The target is a bacterial peptidase M15B domain-containing protein.

Target sequence: MAADLKPLVPEFRKKVEALIANCAKRGIEMRPNEALRDPWRQARLWRQSSAIQEIAVAVEKLQSEGAPYLAGILTAVGPQHGPHVTNSLPGFSWHQWGEACDCFWVVDGHAEWSTTKKINGQNGYQVYAAEAGQLGLDAGGLWSKFKDWPHVQFQTAASPRKLFSVAQIDAKMKERWGTTPPKD

Starting minibinder sequence: MKKSLALALKILIVLFYFYFGDKKVDEKEVKEFLDKSGVSEEVKKKFIEFYKNPSDETEESMKKFLKKFQ

Computed backbone of the complex, before any changes:
């Protein structure tokens, strides 16, 4: 099952579709796992491995820096449990902006997670990252630090925080997402 | 590592990602962040170890990614 690309920013969507097709021409099946991600889901993912003190600090910083909407979401999602899977607060990931996509490598109908294993002389994530770069996308597998091989994004700025203040992020997220969590 | 040191480091990491996002922060920005943080030299040292030793996150990043969607 592939994630829906339709909500992505149109120019980005076209490049992601081209990326997948270009990988397929090289015998590499890449499948979208997530594209647009709402800020309530982002908050749940962030909180699932966070201590109470970390959550309190994050909520206080969001409030004090002019992000009461996002602070409210982080509070409202309540307790979560799970492994650490993200460092991005709600609104601070390009996924909330329709400008990021995560794809995984499929081998014989199953997700392959190795970024070093070679099949027919190629690793799928290495091909994917290189093809993304050829299309002008920023590929997480090519980052010098904190690599994220499934991730591609439209902006070269690492996060919205590089382009927008905390208050600007809050306002744009409130405008885009409103007060009702999307259904999963 | 002492519990108080571990907690201080975790909080510093939360603040780091709050200000800089998930990726692509140069060493000058890190130094300025740490100088303004008010944390102990011991915590700064541990944070620098975290920042300077980008583990091969290849397989661990993939496991984390897959768990997000299972």
């Amino acid at each position: 099952m592939a994630a829906d690309l339709k909500p992505l920013v149109p120019e980005f969507r076209k490049k992601v579709e081209a990326l997948i097709a270009n990988c397929a021409k090289r015998g590499i099946e890449m499948r979208p796992n997530e594209a647009l991600r709402d800020p309530w889901r982002q908050a749940r993912l962030w909180r699932q491995s966070s201590a109470i003190q970390e959550i309190a600090v994050a909520v206080e910083k969001l409030q004090s820096e002019g992000a009461p909407y996002l602070a409210g979401i982080l509070t409202a999602v309540g307790p979560q449990h799970g492994p650490h899977v993200t460092n991005s607060l709600p609104g601070f990931s390009w996924h909330q902006w329709g400008e990021a996509c995560d794809c995984f490598w499929v081998v014989d109908g199953h997700a392959e997670w190795s970024t070093t294993k070679k099949i027919n002389g190629q690793n799928g994530y290495q091909v994917y990252a290189a093809e993304a770069g050829q299309l002008g996308l920023d590929a997480g597998g090519l980052w010098s630090k904190f690599k994220d091989w499934p991730h591609v994004q439209f902006q070269t700025a690492a996060s919205p925080r590089k382009l927008f203040s905390v208050a600007q992020i809050d306002a744009k997220m409130k405008e885009r997402w409103g007060t009702t969590p999307p259904k999963d | 590592m002492k519990k108080s040191l571990a907690l201080a480091l975790k909080i510093l990491i939360v603040l780091f990602y709050f200000y800089f996002g998930d990726k692509k922060v140069d060493e000058k920005e890190v130094k300025e962040f740490l100088d303004k943080s008010g944390v102990s030299e011991e915590v700064k040292k541990k944070f620098i170890e975290f920042y300077k030793n980008p583990s091969d996150e290849t397989e661990e990043s993939m496991k984390k990614f897959l768990k997000k969607f299972q």

Every structure and every effect on binding described here is a computational prediction, not a measurement.

Problem: The first mutant carries I11V, Y19E and E59Q. In the starting binder, I11 rests on target V57, Y19 packs against and hydrogen-bonds to target K61, and E59 touches target W113. How do these substitutions alter the predicted interaction?

Solution: It is diminished, and the mutant cannot be placed reliably on the target. Lost packing at V57 or K61 may contribute, but no single substitution can be blamed. The starting design remains the baseline, the best design so far.

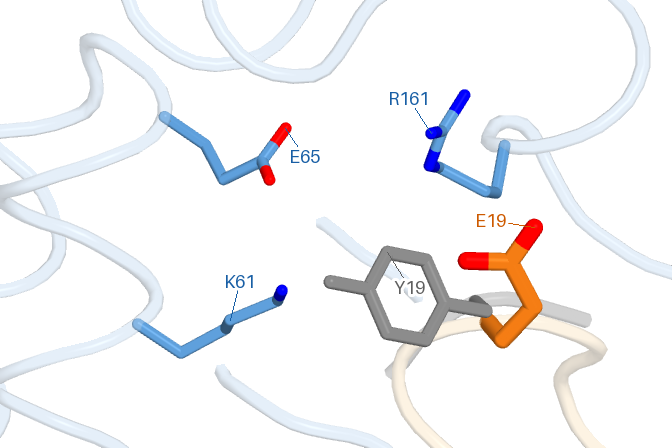
Y19E near target K61, E65 and R161, with the old side chain in gray, the new one in orange and target residues in blue. In every panel, a dashed line is a polar contact in that particular model; the description keeps to bonds found in a majority of the models.

Problem: Binder Y17, in the first helix, lies against target N87, and Y51, in the third, against target K145. Do Y17F and Y51W sacrifice predicted binding strength?

Solution: No, predicted strength improves. Both new rings keep the old partners and add target F146, and W51 makes a backbone hydrogen bond with K145. Aromatic packing around F146 plausibly helps, though the two substitutions cannot be separated. This mutant becomes the baseline.

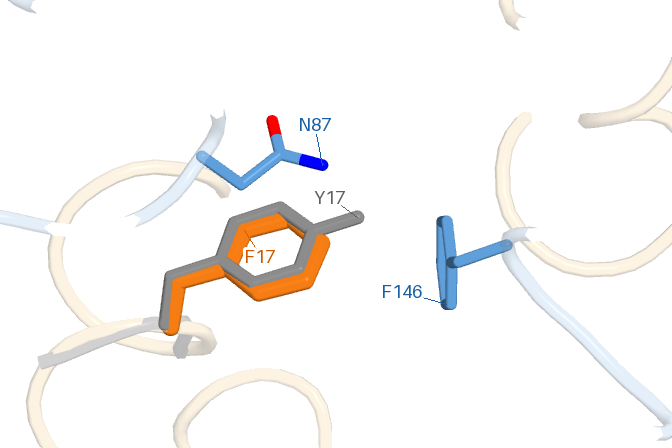
Y17F beside target N87 and F146.

Problem: Binder P54 sits in a loop against target K145 and F146. Does P54G impair modelled binding?

Solution: No, modelled binding is about the same. Glycine only grazes F146, and the W51 hydrogen bond to K145 disappears, so neither that bond nor the proline's packing seems essential. The baseline keeps P54.

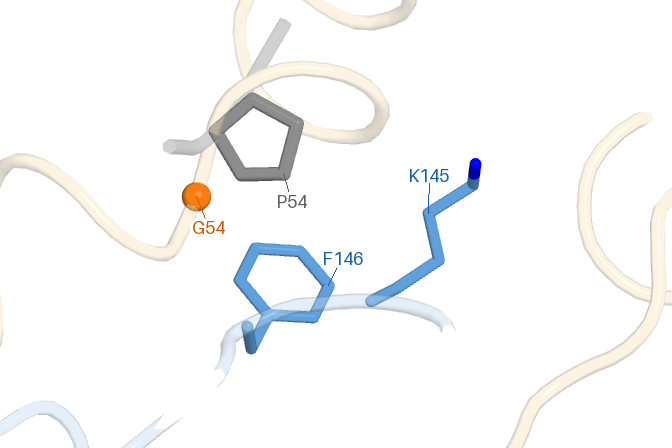
P54G next to target K145 and F146.

Problem: V25T changes a binder loop residue with no lasting target contact, while W51Y restores tyrosine against target K145 and F146. Would this mutant be preferred over the baseline?

Solution: No, the baseline is predicted to bind better. T25 stays off the target and Y51 keeps the tryptophan's partners, although binder F18 loses a backbone hydrogen bond with target R161. The larger ring may fit better at 51, but V25T could also be responsible.

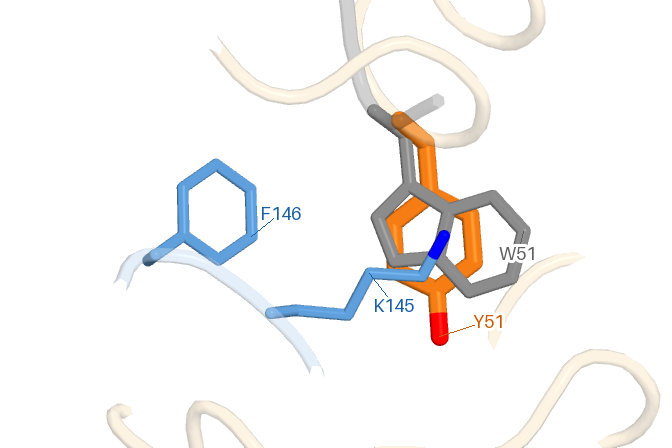
W51Y with target K145 and F146.

Problem: Binder K23 brushes target A158, N53 has no stable partner, and E59 lightly touches target W113 and T115. Is predicted binding preserved, improved or reduced following K23P, N53D and E59I?

Solution: Reduced, so none is kept. P23 reaches target K145 and F146, but D53 and I59 make no lasting contact. The binder shifts, and its M62 leaves target T115 and P150. Proline may constrain the loop awkwardly, though its effect is not isolated.

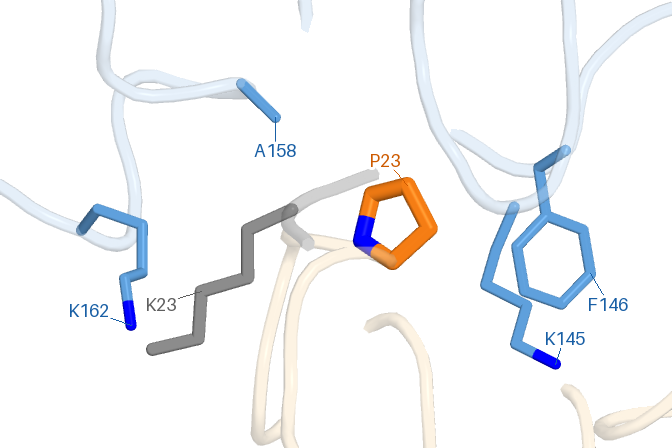
K23P among target K145, F146, A158 and K162.

Problem: Binder V14, in the first helix, packs against target W46 and E54, while the terminal Q70 skims target A111. Is predicted binding gained or reduced with V14K and Q70Y?

Solution: Reduced, and the baseline stands. K14 adds a salt bridge with E54 and a hydrogen bond to target S50, and Y70 settles on target N33 and F104. However, hydrogen bonds from binder F18 to target R161 and binder K68 to target Q48 vanish. Confining a charge beside W46 may cost more than the salt bridge repays.

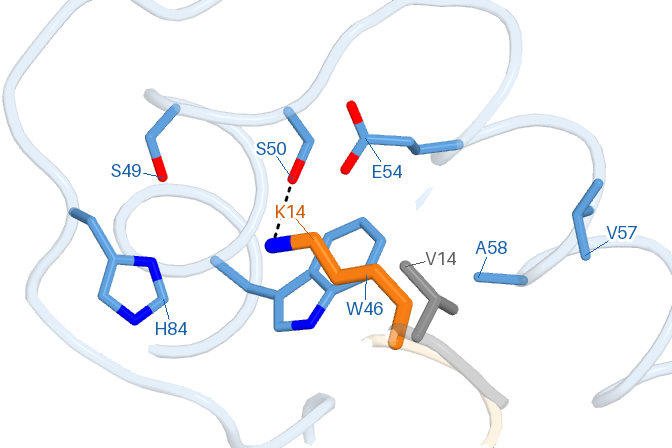
V14K with nearby target residues including W46, S50 and E54.

Problem: Binder F18 nestles among target K61, L62, E65, L89, F92 and V166, with a backbone hydrogen bond to R161. How does F18M alone alter the predicted interaction?

Solution: It is greatly diminished, with no dependable bound arrangement. Methionine is hydrophobic too, but this largely nonpolar pocket probably needs the broad, rigid face of a ring. F18 stays.

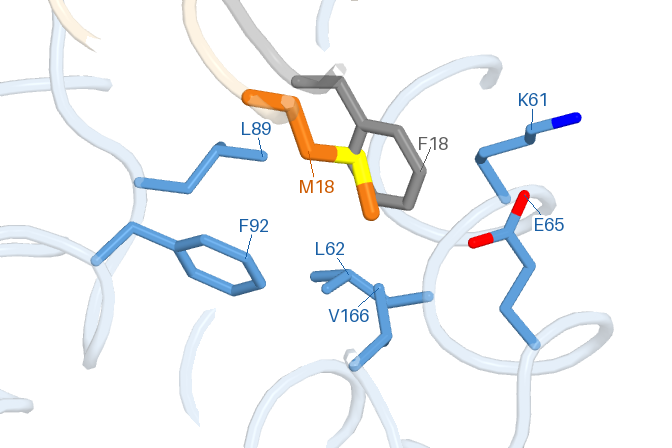
F18M amid target K61, L62, E65, L89, F92 and V166.

Problem: Binder Y19 packs against and hydrogen-bonds to target K61, while K23 and K52 only graze target A158 and K145, respectively. Do Y19E, K23W and K52N sacrifice predicted binding strength?

Solution: No, predicted strength improves greatly, making this the new baseline. W23 packs against target F146, E19 makes a backbone hydrogen bond with target R161, and N52 remains peripheral. Binder D22 also engages target S159, and K24 reaches target W143. Aromatic packing by W23 is an appealing explanation, but the credit is shared. Y19E also appeared in the first mutant, a reminder that a group's outcome is no verdict on each member.

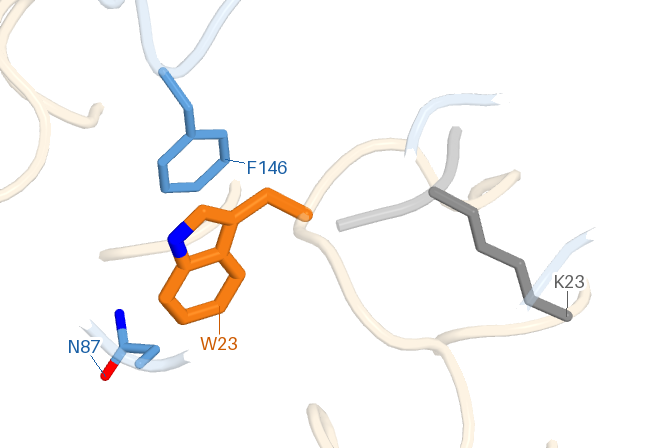
K23W near target N87 and F146, with the old binder laid onto the new pose.

Problem: Binder W23 lies against target F146. Does W23Y impair modelled binding?

Solution: Yes, modelled binding is impaired. Tyrosine still touches F146 and adds a hydrogen bond to target N87, but binder E19 and D22 lose their bonds with target R161 and S159. Tryptophan's larger surface probably seats this loop better, and it is retained.

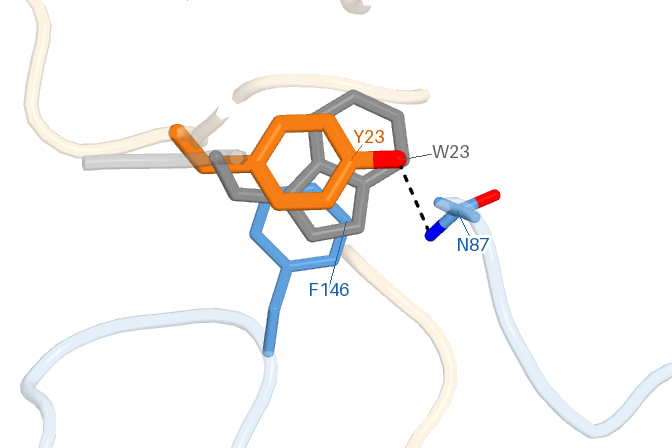
W23Y beside target N87 and F146.

Problem: Binder E57, in the fourth helix, has no consistent target contact. Would E57L be preferred over the baseline?

Solution: No, the baseline is expected to bind better. L57 packs against target D148 and forms a backbone-to-backbone hydrogen bond with target K147, while the E19 and D22 bonds again disappear. A greasy side chain beside aspartate may be a poor trade for an exposed glutamate.

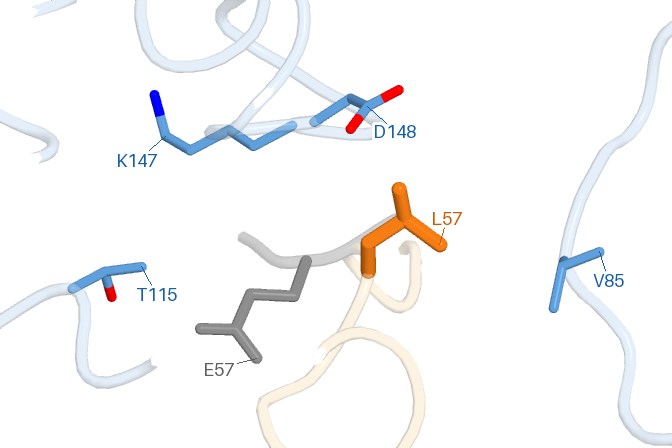
E57L near target V85, T115, K147 and D148.

Problem: Binder V14 now sits against target W46, E54 and A58. Is predicted binding preserved, improved or reduced following V14P?

Solution: Sharply reduced, so valine stays. P14 hardly reaches W46 and E54, and binder F18 loses contact with target L89. Proline lacks the backbone NH that a helix needs, so it probably distorts the helix carrying F18.

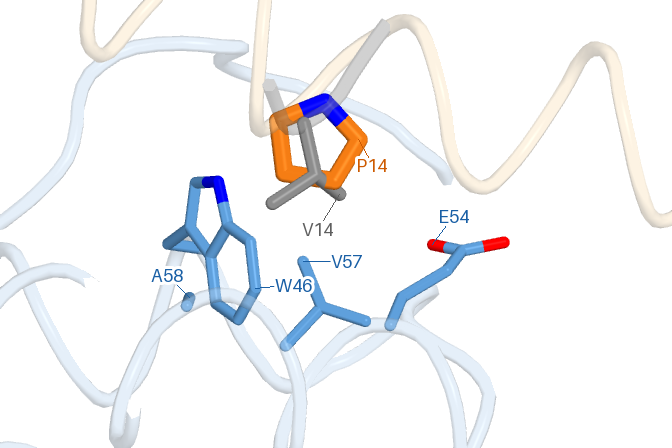
V14P facing target W46, E54, V57 and A58.

Problem: Binder F17 rests on target N87, and F20 lightly touches target S159, R161 and K162. Is predicted binding gained or reduced with F17A and F20A?

Solution: Heavily reduced, and no convincing complex emerges. Those modest contacts hardly explain so large a loss. One or both rings may support the binder's own fold around F18, and both are kept.

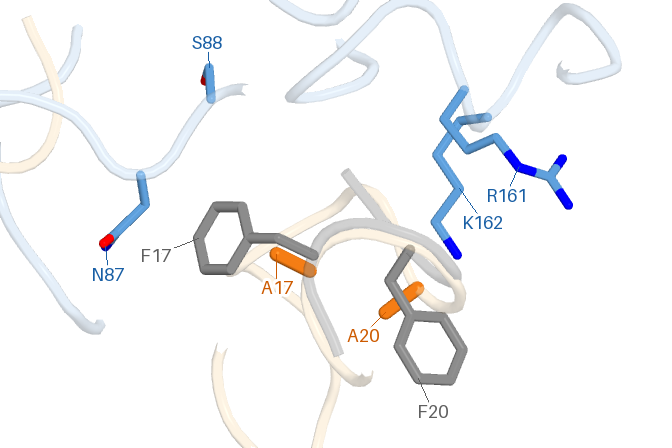
F17A and F20A near target N87, S88, R161 and K162.

Problem: Binder K10 packs against target E54, and G21, just past the first helix, skims target S88, F92, S159 and R161. How do K10R and G21Q alter the predicted interaction?

Solution: It is diminished, and neither is kept. R10 forms a salt bridge with E54 and hydrogen-bonds to the target S49 backbone, while Q21 hydrogen-bonds to S88. Yet the binder shifts, and its V14 leaves target A58. Extra bulk at either position may push it out of register.

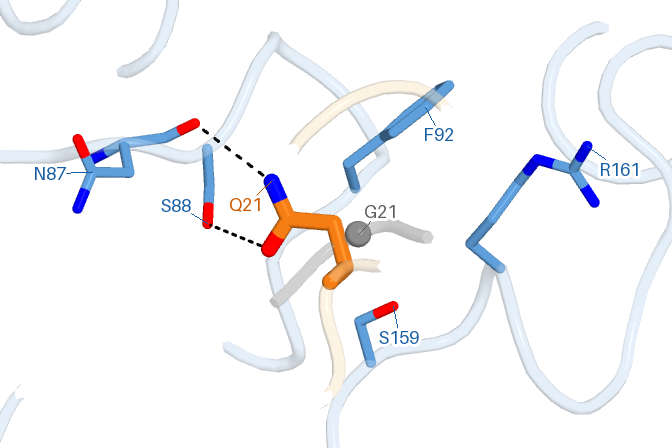
G21Q among target N87, S88, F92, S159 and R161.

Problem: K10A shortens the binder lysine lying against target E54. Does it sacrifice predicted binding strength?

Solution: No, predicted strength improves, and this becomes the baseline. A10 still touches E54, and the binder resettles: its K24, D56 and E59 gain contacts with target F146, H84 and N87, respectively. A small, helix-friendly residue may leave room for this fit. The E19 and D22 hydrogen bonds are lost here too, so their loss alone is unlikely to explain the earlier setbacks.

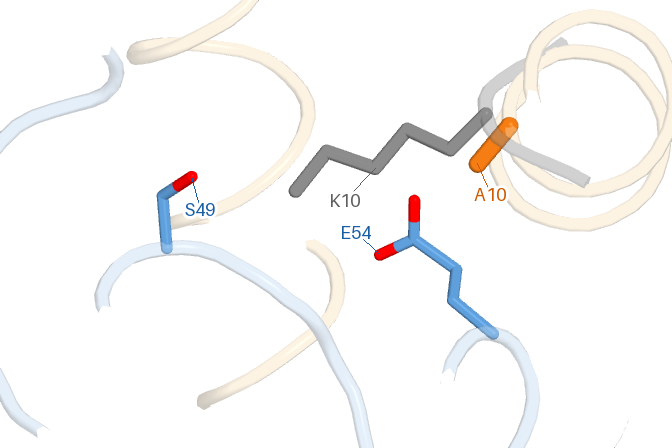
K10A beside target S49 and E54.

Problem: Binder F20, at the end of the first helix, makes a backbone hydrogen bond with target S159. Does F20D impair modelled binding?

Solution: Yes, modelled binding is severely impaired, and the binder finds no reliable placement. Aspartate could in principle make the same backbone bond, so the ring itself probably matters, perhaps to the fold. That reading also fits the double alanine mutant. F20 stays.

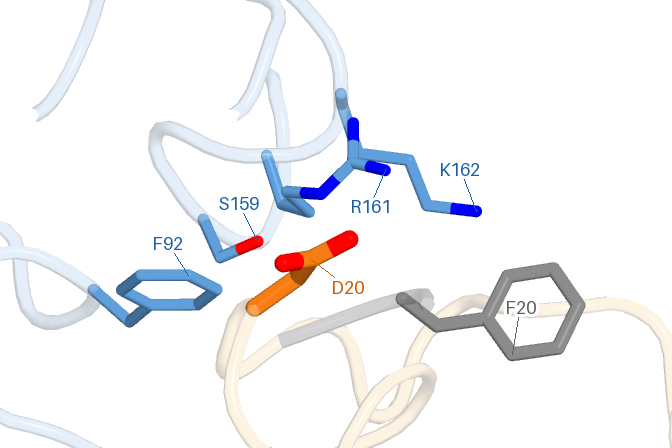
F20D near target F92, S159, R161 and K162, with the mutant laid onto the earlier design's pose.

Problem: Binder L15 packs against target V57 and K61, and E19 brushes target R161. K67 lies on target S50 and A51 and hydrogen-bonds to the target Q48 backbone. Would a mutant with L15Y, E19P and K67Y be preferred over the baseline?

Solution: No, the baseline is predicted to bind far better, and the mutant has no well-defined docked position. Proline next to F18 is one suspect, but tyrosine could also crowd position 15 or forfeit the K67 hydrogen bond.

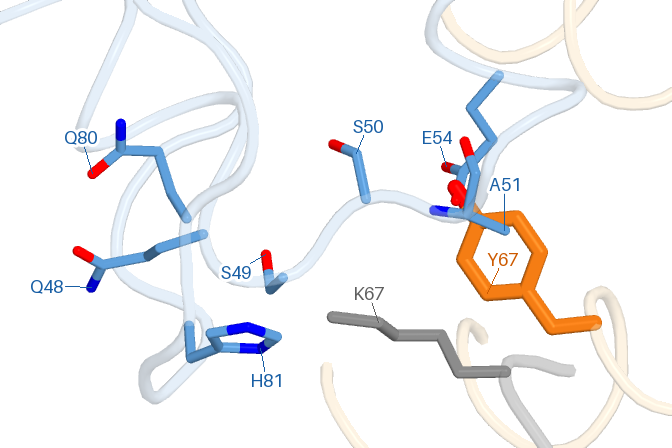
K67Y with nearby target residues including Q48, S50 and A51, the mutant laid onto the earlier design's pose.

Problem: Binder I11, in the first helix, rests on target V57. Is predicted binding preserved, improved or reduced following I11F?

Solution: Reduced, so isoleucine stays. F11 keeps V57 and adds target Q53, but binder E60 loses its hydrogen bond to the target H84 backbone. The ring may be too bulky for the binder to sit as before.

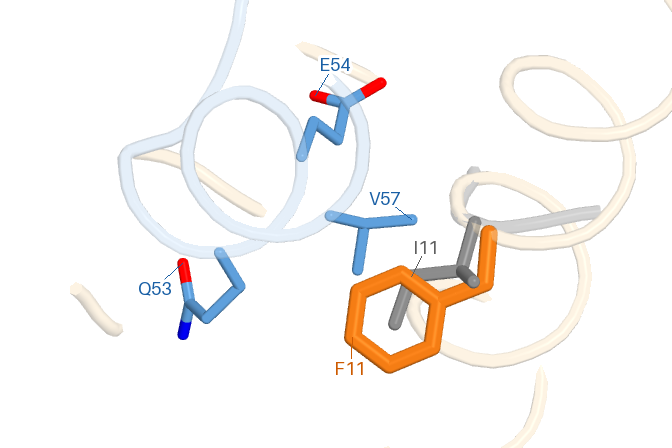
I11F facing target Q53, E54 and V57.

The best design overall is the K10A baseline, which also carries Y17F, Y19E, K23W, Y51W and K52N. It is predicted to bind far better than the start, through a confidently modelled interface.

Final sequence: MKKSLALALAILIVLFFFEFGDWKVDEKEVKEFLDKSGVSEEVKKKFIEFWNNPSDETEESMKKFLKKFQ

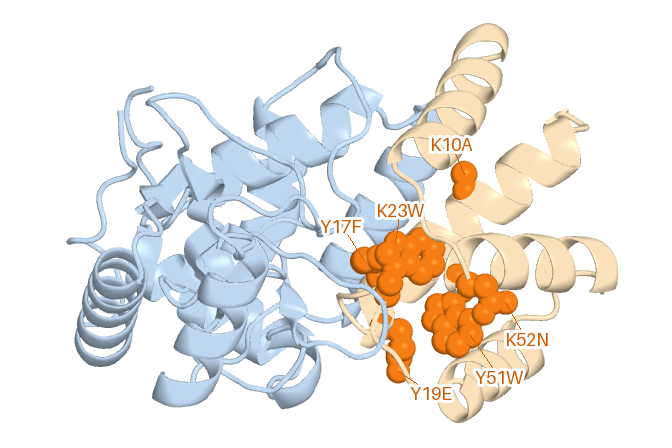
The final complex, with the target pale blue, the binder pale orange and the side chains that differ from the start as orange spheres.

The predictions favor an unbroken first helix that sets binder F18 into the pocket around target L62, L89, F92 and V166. Along that helix they favor alanine at 10, aliphatic I11, V14 and L15 against target W46, V57, A58 and K61, and rings at 17 and 20, with the clearer evidence for F20.

Target F146 appears to welcome large aromatics: tryptophan beats tyrosine at binder position 23 and, less certainly, at 51. The binder's fourth helix supplies polar partners, with D56, E59 and E60 around target H84, K63 pairing with target E54, and K67 bonding to the target Q48 backbone, though these were not tested individually.

The predictions argue against proline in the first helix, replacing the ring at 18 or 20, and phenylalanine at 11. They also give little reason to chase salt bridges to target E54 from positions 10 or 14, since mutants that gained them lost ground overall.